The target is UPF0102 protein AUJ89_02515, from unclassified Candidatus Omnitrophota.

Target sequence: MAKTKEVGRWAECIAAHFLNIKGFKILSRNFNTRFGEIDIVAQGDGVIAFVEVRFRGKGSYLLPEETITYKKQQRIKTAASIYMNSFDLTDANVRFDVICVSKDKWFMLPNVRHIVDAF

Starting minibinder sequence: METPEERYERQVRASREFIRKHPGTKAGEMARRVLKALLEDPEFYIKYRIQLEVDEDGELPMFFLENAQ

Predicted complex (target, then binder):
Amino acid sequence: MAKTKEVGRWAECIAAHFLNIKGFKILSRNFNTRFGEIDIVAQGDGVIAFVEVRFRGKGSYLLPEETITYKKQQRIKTAASIYMNSFDLTDANVRFDVICVSKDKWFMLPNVRHIVDAF
Amino acid sequence: METPEERYERQVRASREFIRKHPGTKAGEMARRVLKALLEDPEFYIKYRIQLEVDEDGELPMFFLENAQ
Repeated sequence: MAKTKEVGRWAECIAAHFLNIKGFKILSRNFNTRFGEIDIVAQGDGVIAFVEVRFRGKGSYLLPEETITYKKQQRIKTAASIYMNSFDLTDANVRFDVICVSKDKWFMLPNVRHIVDAF
Repeated sequence: METPEERYERQVRASREFIRKHPGTKAGEMARRVLKALLEDPEFYIKYRIQLEVDEDGELPMFFLENAQ
């Protein structure tokens, strides 16, 4: 249904604001290729960060992993290579990050987590 | 009970006061970034009931989602 699409856009908006406050410049959002997609491309910390945004709904489930599947990682890496070539950034240092946005209230924990250098 | 608009306004005031009291510190710099974000898109932070806080050491913005229902 359209609700999962709307939730994905919401979580991505939150992630972009979070990265902006951390001092990253948002270079691109929803960069799509035939071979993979990147949710956010951001520049900061001396790198080009390719950011995957994940959302965990209200349900109090402790997911065993905060990681991205190997197959998804490869799709992101392929899209990142295309991005780098398209914008002539082959000399830049790259990093792959995850931002997890959760509606579950963990006592005293923020709802937005930035996993730097996640893969 | 504080409305989302009142929470937003309180955050703006708190950020301004923190910046004034802590010039040149990492925490003050992070508070400047928080204030800039609040002022650039007030309806986003009001609509989604986002509370922003700054780590005492000024290393991270902390997002809290308040309404959850």

Every structure and binding outcome described here comes from computation rather than experiment.

## Charges at 33 and 41

The binder's R33, in helix 2, rests against target I21 and hydrogen-bonds to the backbone of target K22, while its loop residue D41 hydrogen-bonds to target H17. Is R33→D/D41→A a neutral change as far as binding goes?

No, it is predicted to be highly detrimental, and the starting design remains the current lead. The mutant cannot be placed reliably on the target. Reversing one charge and removing another may break both hydrogen bonds, but neither mutation can be singled out.

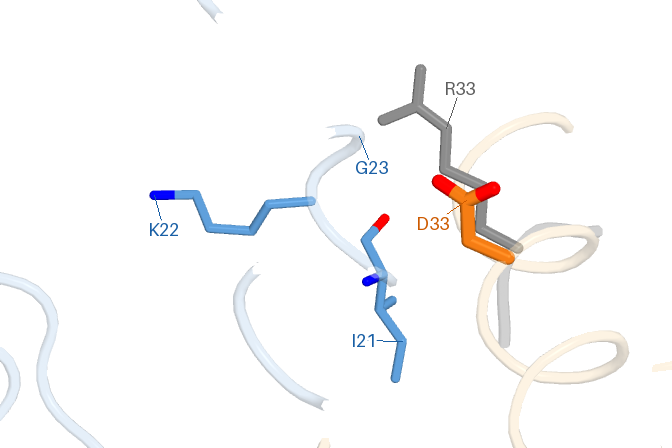
R33→D is laid onto the earlier design's pose, with the old side chain gray, the new one orange, and target I21, K22 and G23 blue. Dashes in these pictures mark polar contacts in a single prediction; some don't hold up in repeat predictions, and the text doesn't count them.

## Strand 2 and the tail

Binder F63 touches target I14, H17, F18, I21 and V112, and pairs its backbone with that of N111. The backbone of binder A68 hydrogen-bonds to target K58. What is the verdict on F63→L/A68→G?

Detrimental, by prediction. L63 keeps only target N111 and V112, G68 has no lasting contact, and binder D41 loses its bond to target H17. Leucine probably cannot span the surface that the ring covered, though the flexible glycine may also contribute.

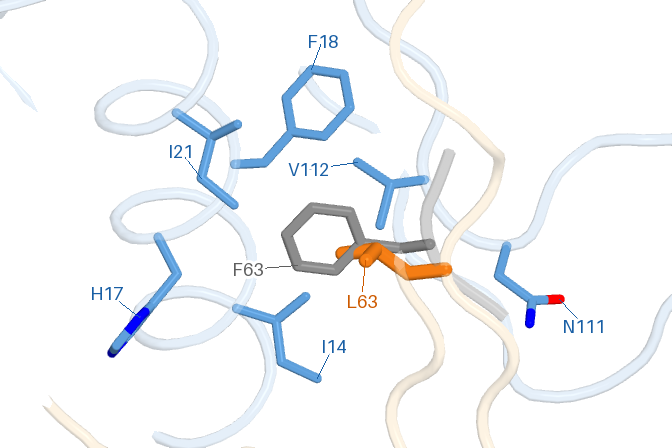
F63→L is shown with target I14, H17, F18, I21, N111 and V112.

## The proline at 61

P61, in the binder's strand 2, lies against target F18, I21 and K22. Does P61→I hurt binding?

No, it is predicted to help, and this mutant becomes the current lead. I61 meets target P110, binder L60 takes over the contact with target F18, and binder D41 releases target H17. The strand appears to slide by one residue. Proline restricts the backbone and lacks an amide hydrogen, so replacing it may allow a better alignment with the target.

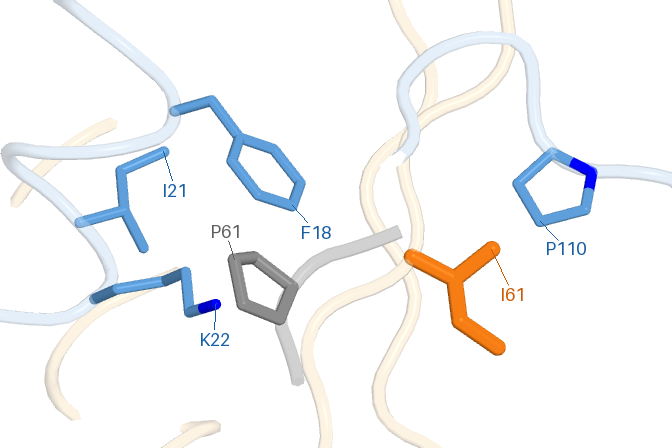
P61→I appears beside target F18, I21, K22 and P110.

## The methionine at 30

In the current lead, M30 of helix 2 touches target I21 and K22. If M30→Q went into the binder, would the complex be more or less stable?

Much less stable, according to the prediction. Q30 finds no steady partner. Despite some gains elsewhere, binder L52 leaves target I21, binder L60 leaves target F18, and binder R33 loses its bond to target K22. In this sequence, the polar replacement seems to unsettle the neighboring nonpolar contacts.

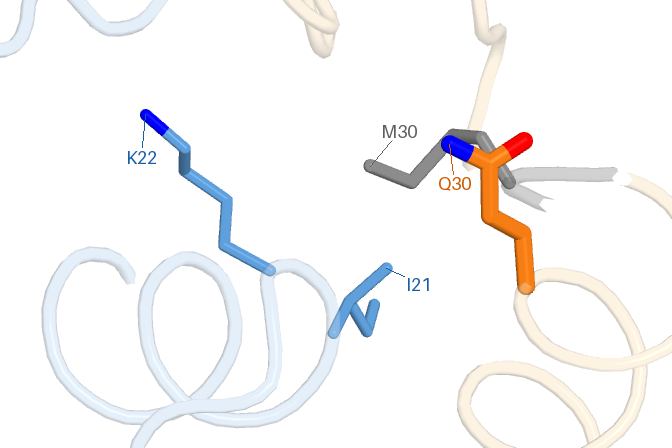
M30→Q is drawn with target I21 and K22.

## A hydroxyl at 63

Binder F63 now rests on target P110. Would F63→Y leave the binder binding any differently from the current lead?

Yes, it is expected to bind more weakly. The pose shifts, and Y63 lies against target N111. Binder D41 and Y45 gain hydrogen bonds to target H17, but binder R33, L52 and L60 lose contacts with target K22, I21 and F18, respectively. The added hydroxyl may favor a position that fits the rest of the interface less well.

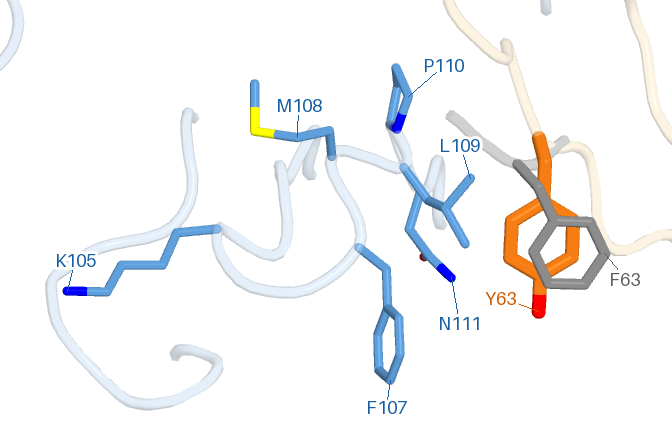
F63→Y is shown near target K105, F107, M108, L109, P110 and N111.

## Glutamines at 7 and 30

Binder R7, in helix 1, has no lasting contact with the target, while binder M30 touches target I21 and K22. Should R7→Q/M30→Q be considered a gain-of-binding mutant?

Yes, it gains predicted binding, and both mutations pass into the current lead. Q30 and binder R33 now hydrogen-bond to the backbone of target I21, with R33 giving up its bond to target K22. Since M30→Q alone does badly in the same background, R7→Q makes the difference between those mutants. Q7 has no steady target contact either, so the contacts do not explain how; an indirect effect on the binder's helices is possible.

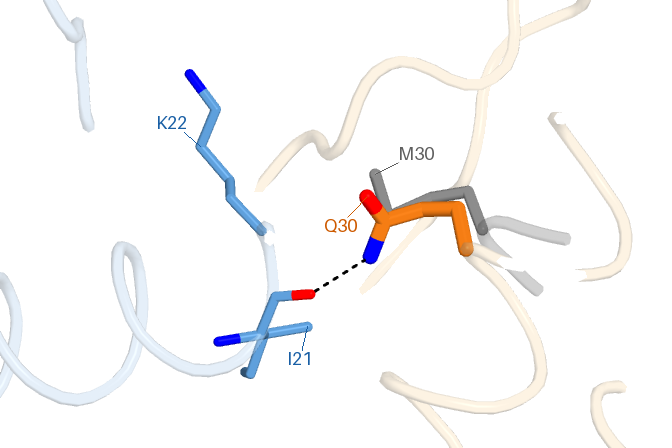
The M30→Q mutation of R7→Q/M30→Q appears with target I21 and K22.

## Positions 30 and 61

Binder Q30 hydrogen-bonds to the backbone of target I21, and binder I61 sits against target P110. Is Q30→D/I61→Y neutral for binding?

No, the computed effect is strongly detrimental. Y61 still touches target P110, but D30 disengages and binder R33 no longer leans on target K22. Aspartate is shorter than glutamine and cannot donate a hydrogen bond to a backbone carbonyl. That could account for the loss, although the tyrosine is not ruled out.

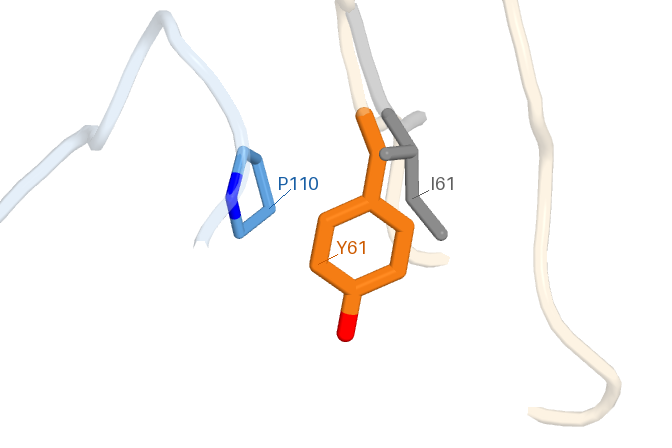
I61→Y is shown against target P110.

## Positions 40 and 62

Binder E40, in helix 2, has no steady target partner. Binder M62 touches target F18 and V112 and pairs with the backbone of N111. What is the verdict on E40→A/M62→Y?

It is predicted to be detrimental. A40 stays out of contact, while Y62 keeps the methionine's partners, reaches target I14 and H17, and hydrogen-bonds to the latter. However, binder F44 and Y48 part from target C13 and W10. The bulkier ring may gain its contacts at the expense of helix 3, though the role of E40→A is unresolved.

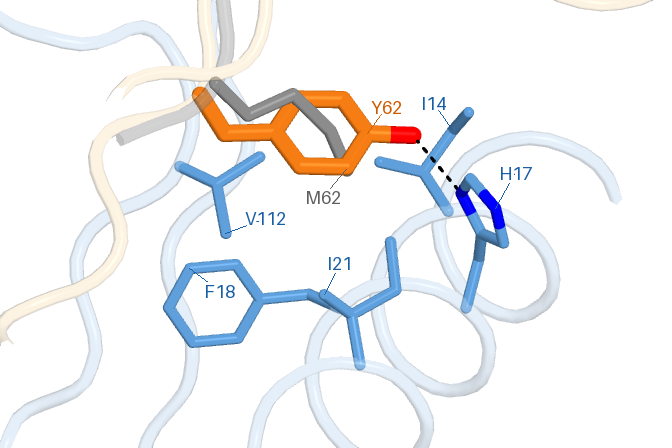
M62→Y is drawn among target I14, H17, F18, I21 and V112.

## Positions 48 and 61

Y48, in the binder's helix 3, lies against target W10, and binder I61 against target P110. Does Y48→Q/I61→F hurt binding?

No, modelled binding improves, and this mutant becomes the current lead. Q48 hydrogen-bonds to target W10, and F61 stays on target P110. Glutamine can accept a hydrogen bond from tryptophan's ring NH, and aromatic rings often stack well on proline. Either mutation, or both, could supply the gain.

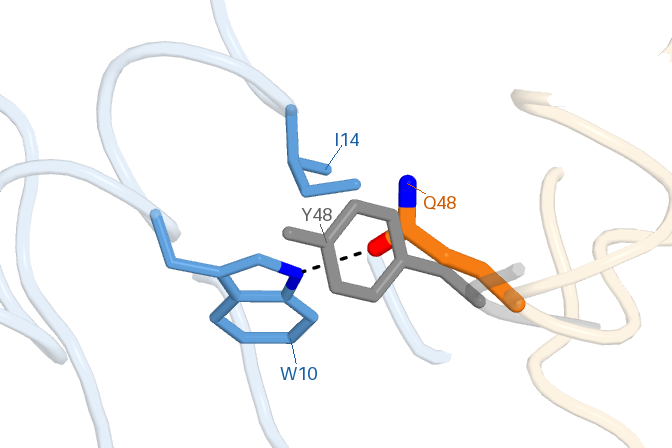
Y48→Q appears with target W10 and I14.

## The rings of helix 3

Binder F44 touches target C13 and H17, while its neighbor Y45 only grazes target H17 and I21. With F44→D/Y45→N in the binder, would the complex be more or less stable?

Far less stable, as modelled. Neither new residue holds a contact, the pose moves, and binder Q48 loses its bond to target W10. Short polar side chains probably cannot replace the broad surface that the rings offer the target's helix.

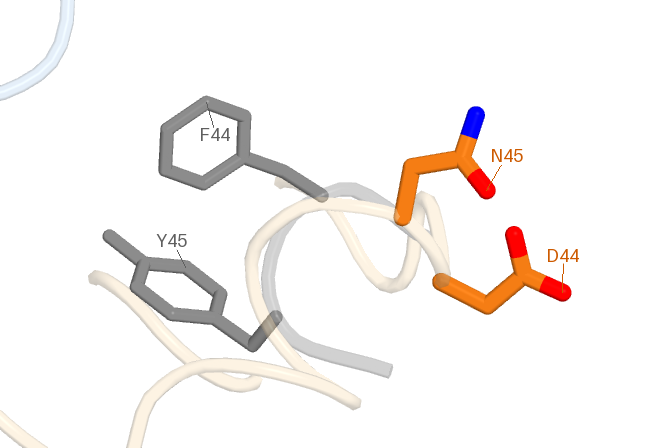
F44→D/Y45→N is shown with the old binder laid onto the new pose and no target residue near enough to draw.

## Positions 50 and 64

Binder I50, in strand 1, brushes target I14. Binder F64 nestles among target W10, I14, V101 and N111, and its backbone hydrogen-bonds to K105 and N111. Would I50→L/F64→W bind any differently from the current lead?

Yes, much more weakly, by prediction. L50 has no lasting contact. W64 reaches target V112 but loses V101 and the bond to K105, while binder F44 and F63 lose target C13 and L109. Tryptophan may be too large for this site, though I50→L could share responsibility.

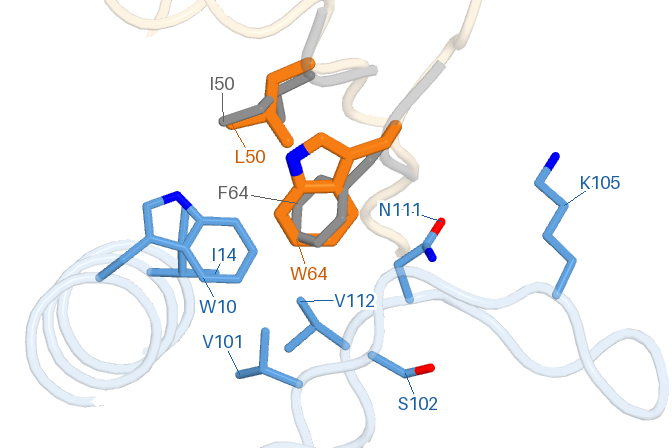
I50→L/F64→W is drawn with target W10, I14, V101, S102, K105, N111 and V112.

## Methionine at 63

In the current lead, F63 covers target L109 and P110. Does F63→M count as a gain-of-binding mutation?

No, it loses predicted binding. M63 merely skims target N111, and binder F44 loses target C13, although binder Y45 gains a hydrogen bond to target H17. A flexible chain seems to cover this target loop less well than a flat, nonpolar ring.

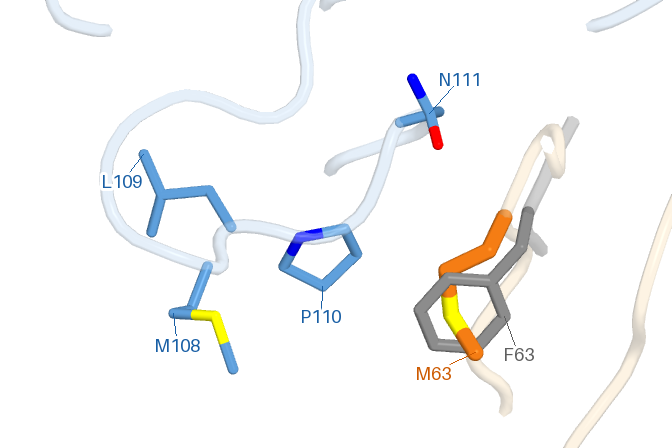
F63→M appears beside target M108, L109, P110 and N111.

## Positions 34 and 44

Binder V34, in helix 2, makes only light contact with target I21, and binder F44 rests on target C13 and H17. Is V34→I/F44→Y a neutral change?

No, it is computed to be detrimental. I34 remains at the fringe of target I21. Y44 keeps target H17 but loses C13, and binder Y45 gains a hydrogen bond to that histidine. The hydroxyl may suit the nonpolar surface near the cysteine poorly, but the two mutations are not tested apart.

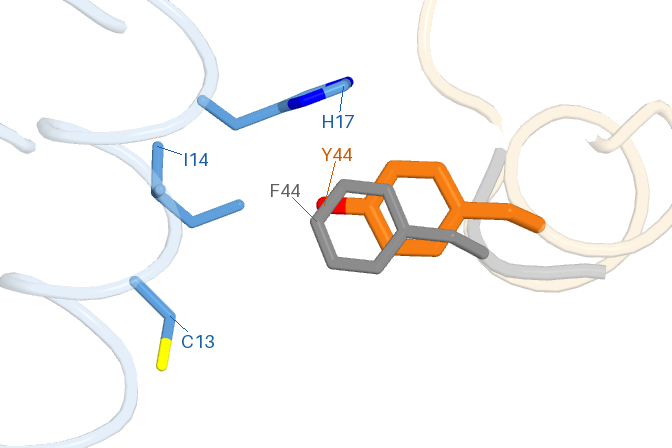
F44→Y is shown with target C13, I14 and H17.

## Positions 60 and 64

Binder L60 lies against target F18, I21 and K22, and binder F64 against target W10, I14, V101 and N111. What is the verdict on L60→E/F64→V?

Strongly detrimental, in the prediction. E60 loses target I21, and V64 loses target I14, V101 and the bond to K105. A charge on a largely nonpolar patch and a side chain too short for its site are both plausible causes.

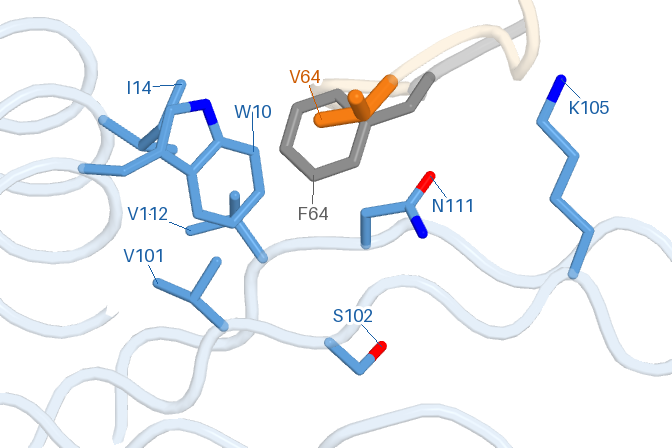
F64→V is drawn among target W10, I14, V101, S102, K105, N111 and V112.

## Positions 61 and 64

Binder F61 rests on target P110, while binder F64 occupies the site around target W10, I14 and V101. Does F61→A/F64→S hurt binding?

Yes, predicted binding falls sharply. A61 still touches target P110, but S64 retains only its backbone hydrogen bond to target N111. The vacated nonpolar site is a likely cause, and the smaller surface at binder position 61 may add to it.

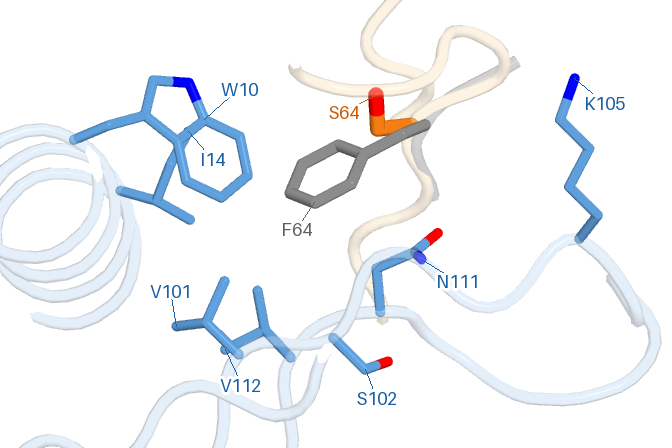
F64→S appears with target W10, I14, V101, S102, K105, N111 and V112.

## A hydroxyl at 64

The ring of binder F64 meets target W10, I14, V101 and N111. If F64→Y went in alone, would the complex be more or less stable?

It is expected to be much less stable. Y64 hydrogen-bonds to the backbone of target S102 and K103 but loses I14, V101 and the bond to K105. Binder F44 also loses target C13. Satisfying the hydroxyl apparently draws the ring away from its nonpolar partners, a cost that the new hydrogen bonds do not repay.

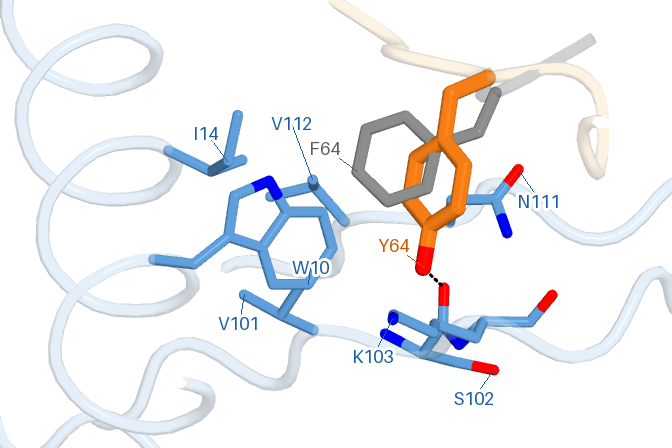
F64→Y is shown with target W10, I14, V101, S102, K103, N111 and V112.

## What does this target want from a binder?

The best design overall carries R7→Q/M30→Q/Y48→Q/P61→F, with position 61 passing through isoleucine. Its predicted binding is far better than the starting design's, and its interface is modelled with confidence.

Final sequence: METPEEQYERQVRASREFIRKHPGTKAGEQARRVLKALLEDPEFYIKQRIQLEVDEDGELFMFFLENAQ

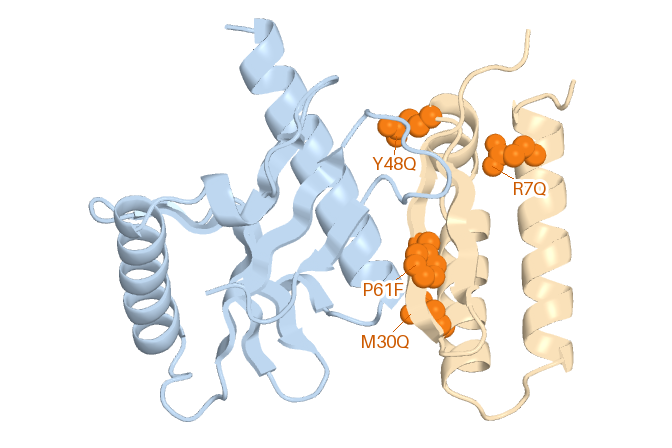
The whole final complex shows the target in pale blue, the binder in pale orange, and side chains that differ from the start as orange spheres.

The predictions favor a nonpolar binder strand at positions 60 to 64, hydrogen-bonded through its backbone to target N111. On one face, L60 meets target F18, I21 and K22, M62 meets target F18 and V112, and F64 fits among target W10, I14 and V101. On the other, F61 and F63 cover the target's loop around P110. The case for phenylalanine is clearest at 63 and 64, where single mutations lower predicted binding.

Along the target's helix, they favor binder F44 against target C13 and H17, with binder A37 and L52 against target I21. Polar side chains fit where they have partners: binder Q48 with target W10, and binder Q30 and R33 with the backbone around target I21. Both glutamines are favored only as tested in pairs, Q30 with Q7 and Q48 with F61.

The predictions argue against proline at binder position 61 and tyrosine at 63 or 64. Less directly, paired mutations argue against acidic residues at 30, 33, 44 or 60, tyrosine at 44 or 62, and a larger or smaller side chain at 64. Extra hydrogen bonds to target H17 recur in mutants with weaker predicted binding, so they appear to be a poor trade for well-fitted nonpolar contacts.